Side-chain chemistry at the interface of a minibinder and a Pediococcus DUF2922 protein

A site that sets an exposed strand edge beside a hydrophobic surface poses two chemical problems at once. Its backbone groups need well-aligned hydrogen-bond partners, while its nonpolar side chains need a cover of matching shape. The target here, a DUF2922 domain-containing protein from Pediococcus, presented such a site to a 78-residue minibinder.

Target sequence: MKQLDLEFLSGAGKVQHIKLKYVNENLVEETVRNAMTDLSGLKLFEKDDIEMYAKPIAARYVETIHQSIFEDKAEKVTEV

Starting binder: SNLSSMNAFEIFVFLRKLLKKAAKKIKKKKAEGKATPADEEKEKKLKKNAKKFIKIVEELEEGVEEEVEEIMKELKKI

Computed backbone of the complex, before any changes:
């Protein structure tokens, strides 16, 4: 399961993230850069006159891998 | 309000709340005869930018049709 992590610099110089869970796979760099630049230009997410997503700085696919150590079966007690 | 890290669901909830507030504010001002051209231009710009946001997210993410429909309903109130 891949997520797209969009990393921005806020107007105050803080790192901010937008995380998209059900992403189009195989997005090309140009598409992602243009989307992030457009998001920054919208200025929909200001707090105290600070834009939260002012400057795109990175985008990455993130994949979570689960490694089981043990898994017990569901608790059903069966008698004869 | 925590905007440091938001998933797509949280972003749509935030936008929907923003649009609901805008719709209530302009409706109240119009009912009281206090709406100005500046108020109407501000709401028009918000509506335009919200539509653009939707297009951007739809390019990146699948399965947001219900969330987009909810935002479009709120936009009609403005």
């Amino acid at each position: 399961m891949k997520q797209l992590d969009l990393e921005f610099l806020s107007g105050a110089g803080k790192v901010q993230h937008i995380k998209l869970k059900y992403v189009n796979e195989n997005l090309v760099e140009e598409t992602v850069r243009n989307a992030m630049t457009d998001l920054s230009g919208l200025k929909l997410f200001e707090k105290d006159d600070i834009e939260m997503y002012a400057k795109p700085i990175a985008a990455r696919y993130v994949e979570t891998i689960h490694q089981s150590i043990f898994e017990d079966k569901a608790e059903k007690v069966t008698e004869v | 309000s925590n905007l440091s890290s938001m998933n797509a669901f949280e972003i749509f909830v935030f936008l929907r709340k923003l649009l609901k507030k805008a719709a209530k504010k302009i409706k109240k001002k119009k009912a009281e005869g206090k709406a100005t051209p500046a108020d109407e231009e501000k709401e028009k710009k918000l509506k335009k930018n919200a539509k653009k946001f939707i297009k951007i997210v739809e390019e990146l993410e699948e399965g947001v049709e219900e969330e987009v429909e909810e935002i479009m309903k709120e936009l009609k109130k403005i």

Each mutant was built from, and compared with, the best design up to that point, called the parent sequence. All structures and changes in binding were computed, and none was measured.

The first mutant combined Ser5 to Phe, in the binder's strand, with Leu60 to Gln, in its second helix. Ser5 had grazed target His17 and Lys19, while Leu60 had packed against target Leu20, Leu27 and Ala35 and shared a backbone hydrogen bond with Asn24. Modeling suggested that the pair greatly loosened binding, and it was dropped. No reliable pose emerged. Burying a polar amide at position 60 may have been costly, although neither substitution was isolated.

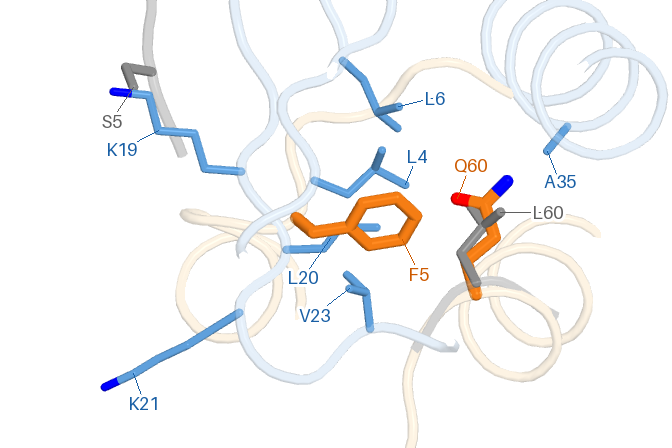
Leu60 to Gln and Ser5 to Phe, overlaid on the earlier pose, with old side chains gray, new ones orange and target residues, including Lys19, Leu20 and Ala35, blue. Dashes in these pictures mark polar contacts in a single prediction; only those that persist from model to model count as bonds in the text.

Asn7 to Gln lengthened a strand residue that only brushed target Lys19. Binding was expected to be on par with the parent sequence, which was retained. Gln7 met target Lys19 and Lys21 lightly, probably too lightly to matter.

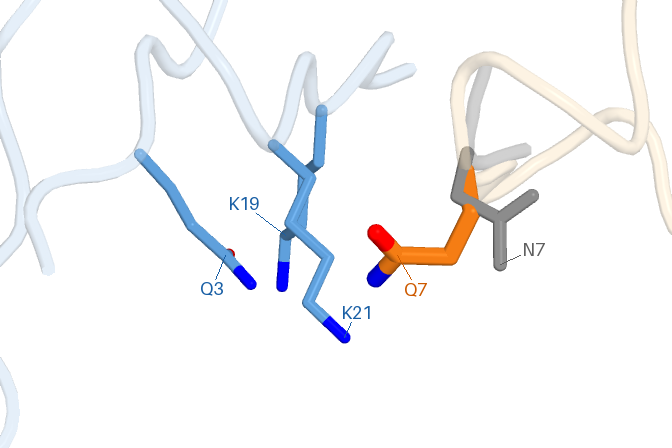
Asn7 to Gln beside target Gln3, Lys19 and Lys21.

Asn7 to Trp placed an aromatic ring at the same marginal contact with target Lys19. This mutant won on predicted affinity and became the parent sequence. Trp7 lay against target Gln3, Lys19, Leu20 and Lys21, where its broad indole plausibly covered the lysines' methylene groups. Binder Ser5 gained a hydrogen bond to target Lys19, and binder Glu61 one to the backbone of target Lys21, while some contacts with target Tyr22 and Asn24 were lost.

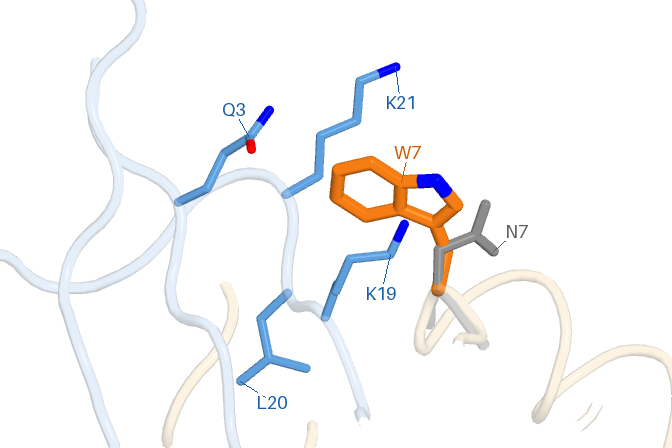
Asn7 to Trp with target Gln3, Lys19, Leu20 and Lys21.

Ile11 to Val, in the first helix, was paired with Leu60 to Met. Ile11 had touched target Ile18 and Phe45, and Leu60 target Leu20, Leu27 and Ala35. The predicted effect was much weaker binding, so neither was kept. Val11 lost Ile18, whereas Met60 also reached target Leu4, Leu6 and Val32. The pose shifted and backbone hydrogen bonds to target His17 disappeared, suggesting that the altered packing came at the expense of strand pairing.

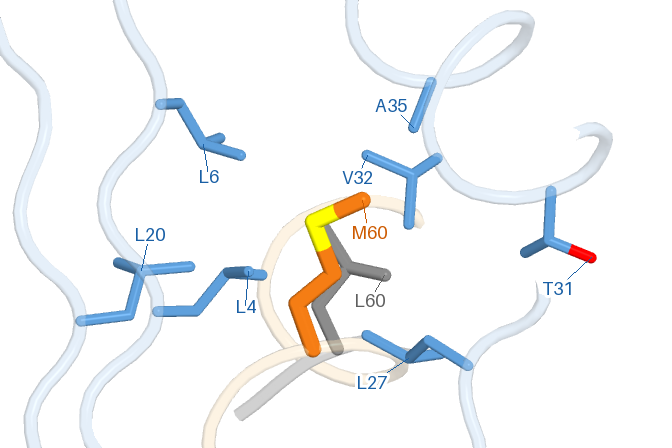
Leu60 to Met among target Leu4, Leu6, Leu20, Leu27, Val32 and Ala35.

Leu60 to Ile changed only the branching of the residue facing target Leu20, Leu27 and Ala35. Computed affinity was lost as a result, and leucine stayed. Ile60 kept those partners and added target Val23, so the contacts did not explain the loss. A beta-branched residue may have suited the helix less well.

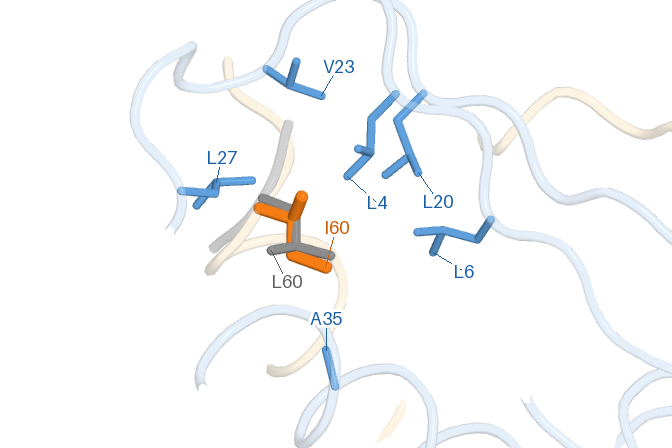
Leu60 to Ile with target Leu20, Val23, Leu27 and Ala35.

Phe53 to Met replaced a second-helix ring seated against target Leu39, Leu42, Leu44 and Phe45. The mutant was predicted to be a much weaker binder and was set aside. Met53 touched the same residues, but a flexible chain probably filled the space less fully than a rigid ring. The hydrogen bonds from binder Ser5 and Glu61 also vanished.

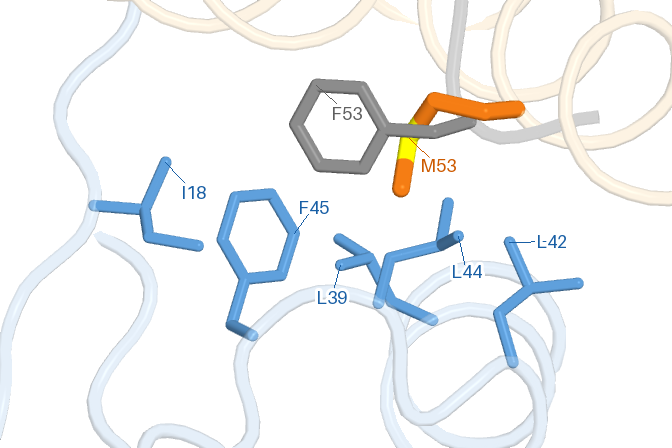
Phe53 to Met facing target Leu39, Leu42, Leu44 and Phe45.

Ile11 to Leu reshaped the side chain resting on target Ile18 and Phe45. The modeled complex suggested much tighter binding, and this mutant became the parent sequence. Leu11 held both partners and reached target Tyr53, while binder Ala8 and Lys52 gained contacts with target Leu20 and Asp38, respectively. Moving the branch outward apparently improved the fit to this largely aromatic patch.

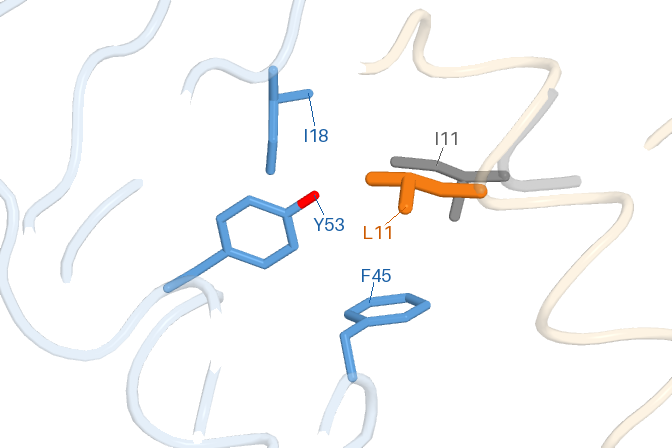
Ile11 to Leu with target Ile18, Phe45 and Tyr53.

Ala8 to Gln, in the first helix, accompanied Glu62 to Val, in the loop after the second. Ala8 had touched target Leu20 and Glu62 target Met1, and their backbones had bonded to target Lys19 and Tyr22, respectively. Much weaker binding was expected, and the parent sequence stood. Both backbone bonds survived and Gln8 added a bond to the backbone of target Lys21, but Val62 left Met1, and binder Ser5 and Glu61 lost their hydrogen bonds. Gln8 may have competed with Glu61, though its role was not isolated.

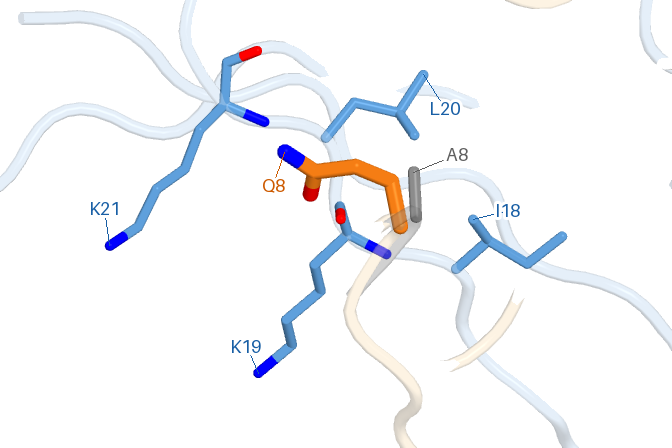
Ala8 to Gln along target Ile18, Lys19, Leu20 and Lys21.

Glu62 to Leu removed the charge from the residue beside target Met1 and Tyr22. It tied with the parent sequence on predicted affinity and was not adopted. Leu62 preserved the existing contacts and added packing against Tyr22, suggesting that this side chain mattered little.

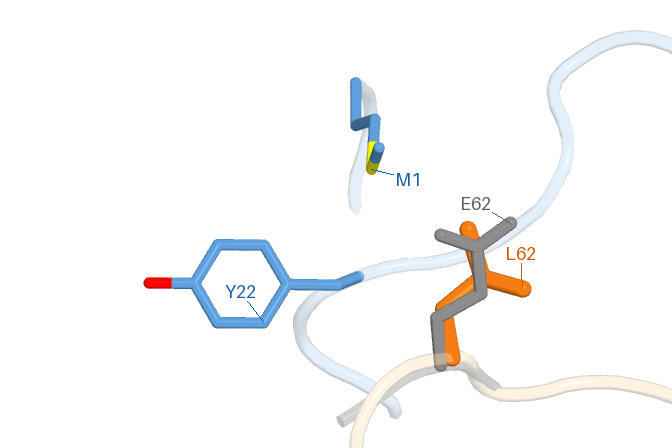
Glu62 to Leu beside target Met1 and Tyr22.

Ser4 to Gly and Trp7 to Asp both altered the strand. Ser4 had paired with the backbone of target His17, and Trp7 had covered target Gln3, Lys19, Leu20 and Lys21. Binding became weaker in the model, and the pair was dropped. Gly4 maintained the pairing, but Asp7 scarcely reached Lys19 despite its opposite charge, and the hydrogen bonds from binder Ser5 and Glu61 were lost. Both the missing ring and glycine's flexibility could have contributed.

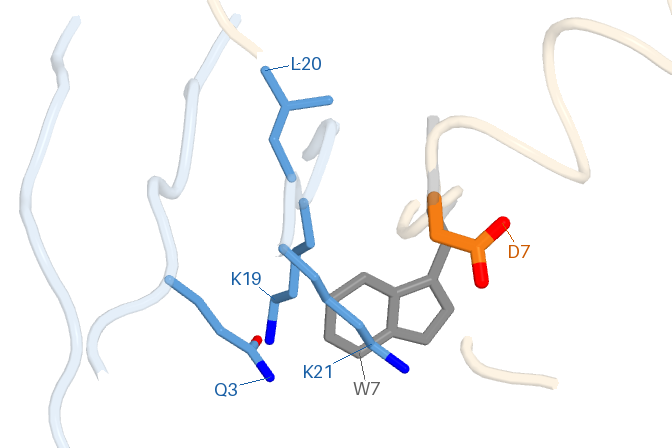
Trp7 to Asp with target Gln3, Lys19, Leu20 and Lys21.

Leu18 to Gly removed a first-helix side chain that skimmed target Leu44. Predicted affinity fell as a result, so leucine remained. Gly18 made no lasting contact, and binder Lys52 parted from target Asp38. Glycine may have destabilized the helix supporting the interface.

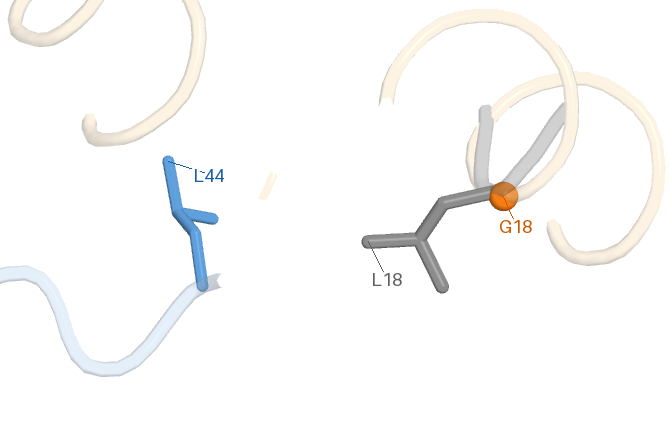
Leu18 to Gly near target Leu44.

Ala8 to Ser was combined with Phe14 to Arg, both in the first helix. Ala8 had contacted target Leu20 and the Lys19 backbone, and Phe14 had leaned on target Phe45. The mutant was predicted to be a stronger binder and became the parent sequence. Ser8 kept the backbone bond but lost Leu20, while Arg14 still met Phe45, now joined by binder Leu15. That added packing may have helped, but neither substitution could be credited alone.

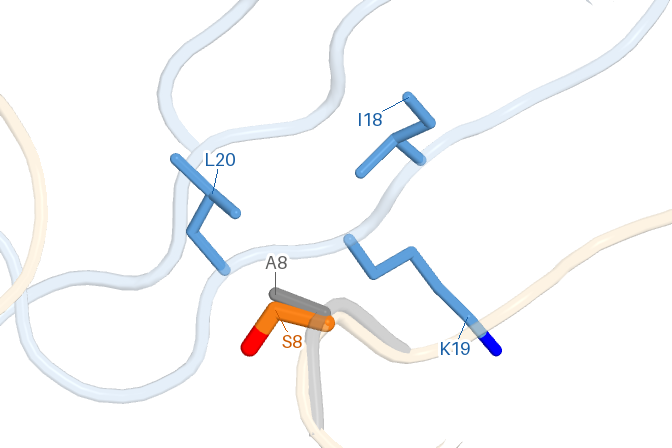
Ala8 to Ser beside target Ile18, Lys19 and Leu20.

Trp7 to Tyr came with Leu11 to Ser. Trp7 had rested on target Gln3, Lys19 and Lys21, and Leu11 on target Ile18, Phe45 and Tyr53. The modeled complex indicated much looser binding, and both were discarded. Tyr7 retained only Lys19, Ser11 made only glancing contacts, and the binder shifted, losing its pairing with target His17. The smaller side chains presumably buried too little nonpolar surface.

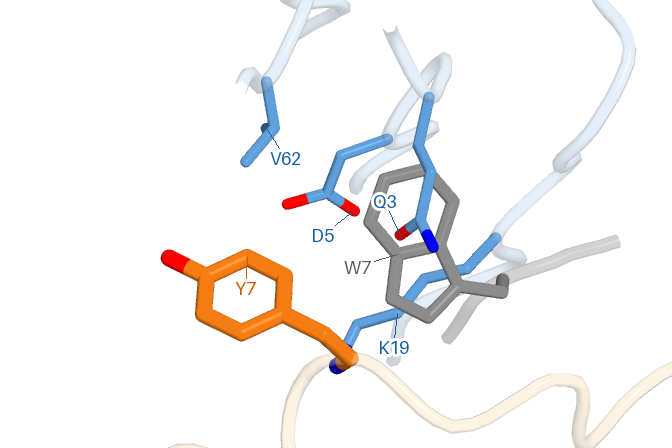
Trp7 to Tyr near target Gln3, Asp5, Lys19 and Val62, with the old binder overlaid on the new pose.

Leu11 to Tyr and Phe53 to Arg changed two residues that converged on target Phe45, the former also touching target Ile18 and Tyr53, the latter target Leu39, Leu42 and Leu44. Far weaker binding was expected, and the parent sequence was kept. The binder could not be placed with confidence. A charge among the leucines, crowding by tyrosine, or both may have been responsible.

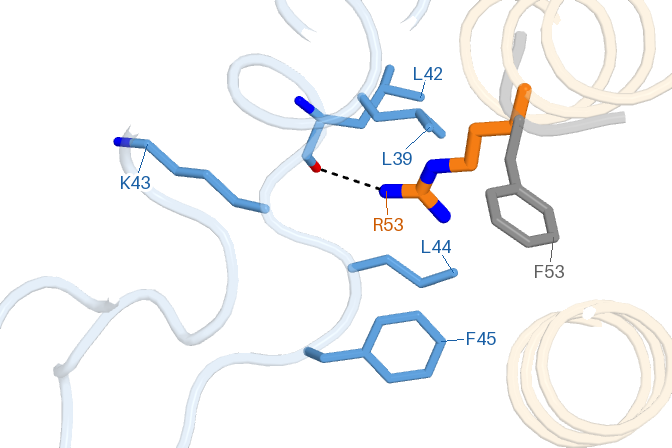
Phe53 to Arg with target Leu39, Leu42, Lys43, Leu44 and Phe45.

Leu3 to Glu altered a loop residue that had no persistent target contact in the parent sequence. The two tied on computed affinity, and leucine was retained. Glu3 touched target Val15 and hydrogen-bonded to His17, and binder Ser4 paired with the Val15 backbone. Such peripheral bonds perhaps did little more than replace bonds to water.

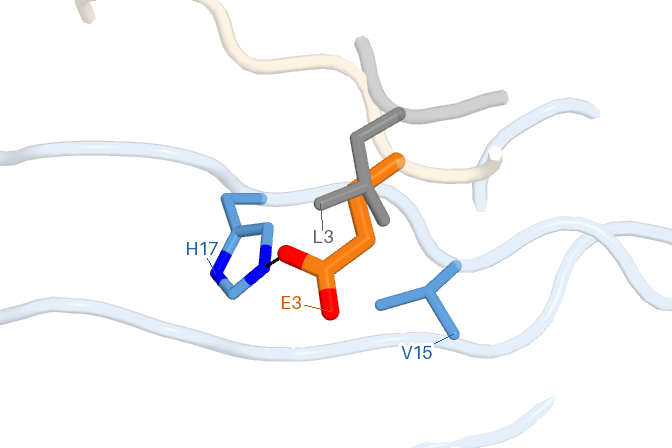
Leu3 to Glu beside target Val15 and His17.

Glu62 to Arg reversed the charge of the residue contacting target Met1 and the Tyr22 backbone. Predicted binding was essentially neither stronger nor weaker, and glutamate stayed. Arg62 kept both contacts and added a hydrogen bond to target Asn24, again suggesting a tolerant position.

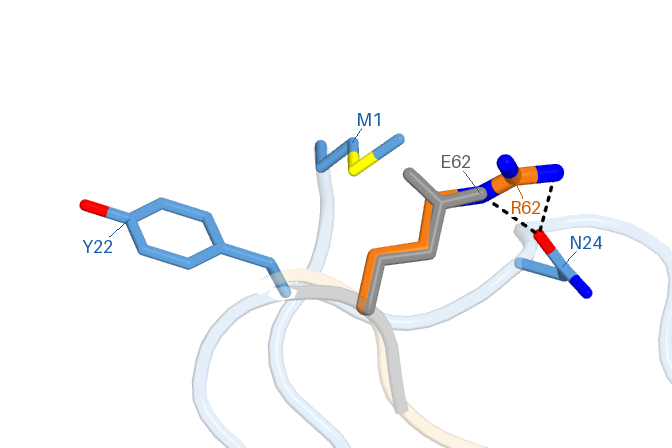
Glu62 to Arg with target Met1, Tyr22 and Asn24.

Leu3 to Ile was paired with Glu61 to Met. Leu3 had lacked a steady partner, whereas the loop residue Glu61 had packed against target Leu20 and bonded to the Lys21 backbone. Much predicted affinity was lost, and the pair was rejected. Ile3 remained unengaged, and Met61 kept the packing without the hydrogen bond. Binder Ser5, Leu11 and Leu15 also lost contacts. The missing bond at position 61 was a plausible cause, though not tested separately.

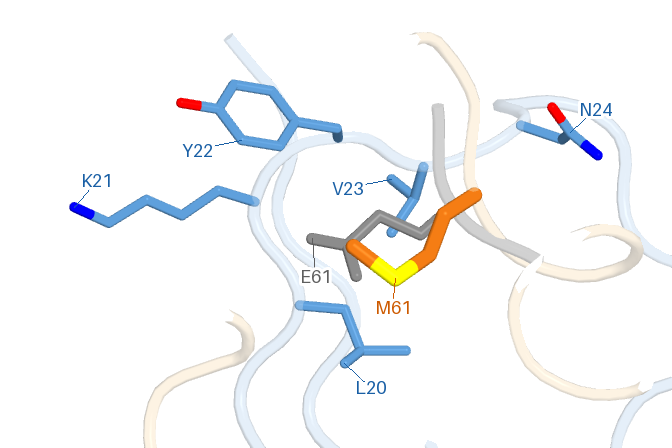
Glu61 to Met alongside target Leu20 through Asn24.

Glu61 to Pro replaced the same partner of target Leu20 and Lys21. The mutant was modeled as a much weaker binder and was not kept. No dependable pose was found. Proline lacks a hydrogen-bonding side chain and a backbone NH, and its ring may also have distorted the loop.

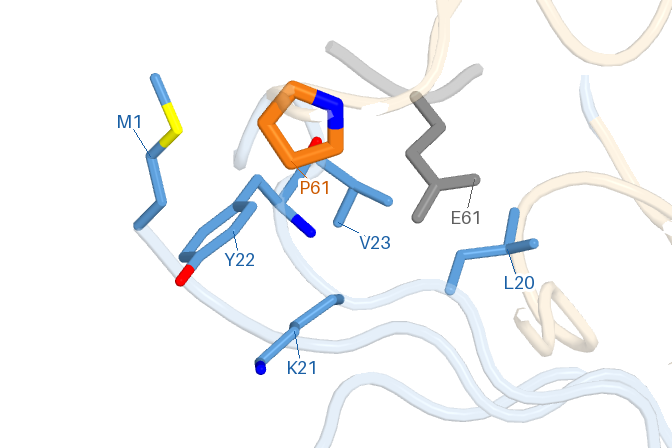
Glu61 to Pro, overlaid on the earlier pose, near target Met1 and Leu20 through Val23.

The best design therefore carried Asn7 to Trp, Ala8 to Ser, Ile11 to Leu and Phe14 to Arg. Its interface was modeled with confidence, and it was predicted to bind far better than the starting design.

Final binder: SNLSSMWSFELFVRLRKLLKKAAKKIKKKKAEGKATPADEEKEKKLKKNAKKFIKIVEELEEGVEEEVEEIMKELKKI

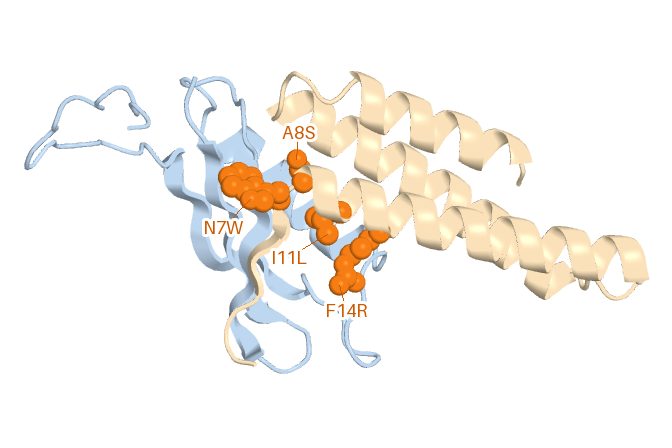
The whole final complex, with the target pale blue, the binder pale orange and the side chains that differ from the start as orange spheres.

Overall, the predictions favored a binder that paired its backbone at positions 4, 6 and 8 with target His17 and Lys19, and laid a large aromatic, Trp7, across target Lys19 and Lys21. On the hydrophobic surface they favored specific shapes: leucine at 11 against target Ile18, Phe45 and Tyr53, phenylalanine at 53 against target Leu39, Leu42, Leu44 and Phe45, and leucine at 60 against target Leu20, Leu27 and Ala35. Binder Leu15 and Ile56 extended that packing. Ser8 and Arg14 were favored as a pair, and Glu61 was best retained with its bond to the target backbone, while positions 3 and 62 tolerated the single substitutions tried. The predictions disfavored glycine at 18, methionine at 53, isoleucine at 60 and proline at 61, along with combinations that put polar or charged side chains at 11, 53 or 60.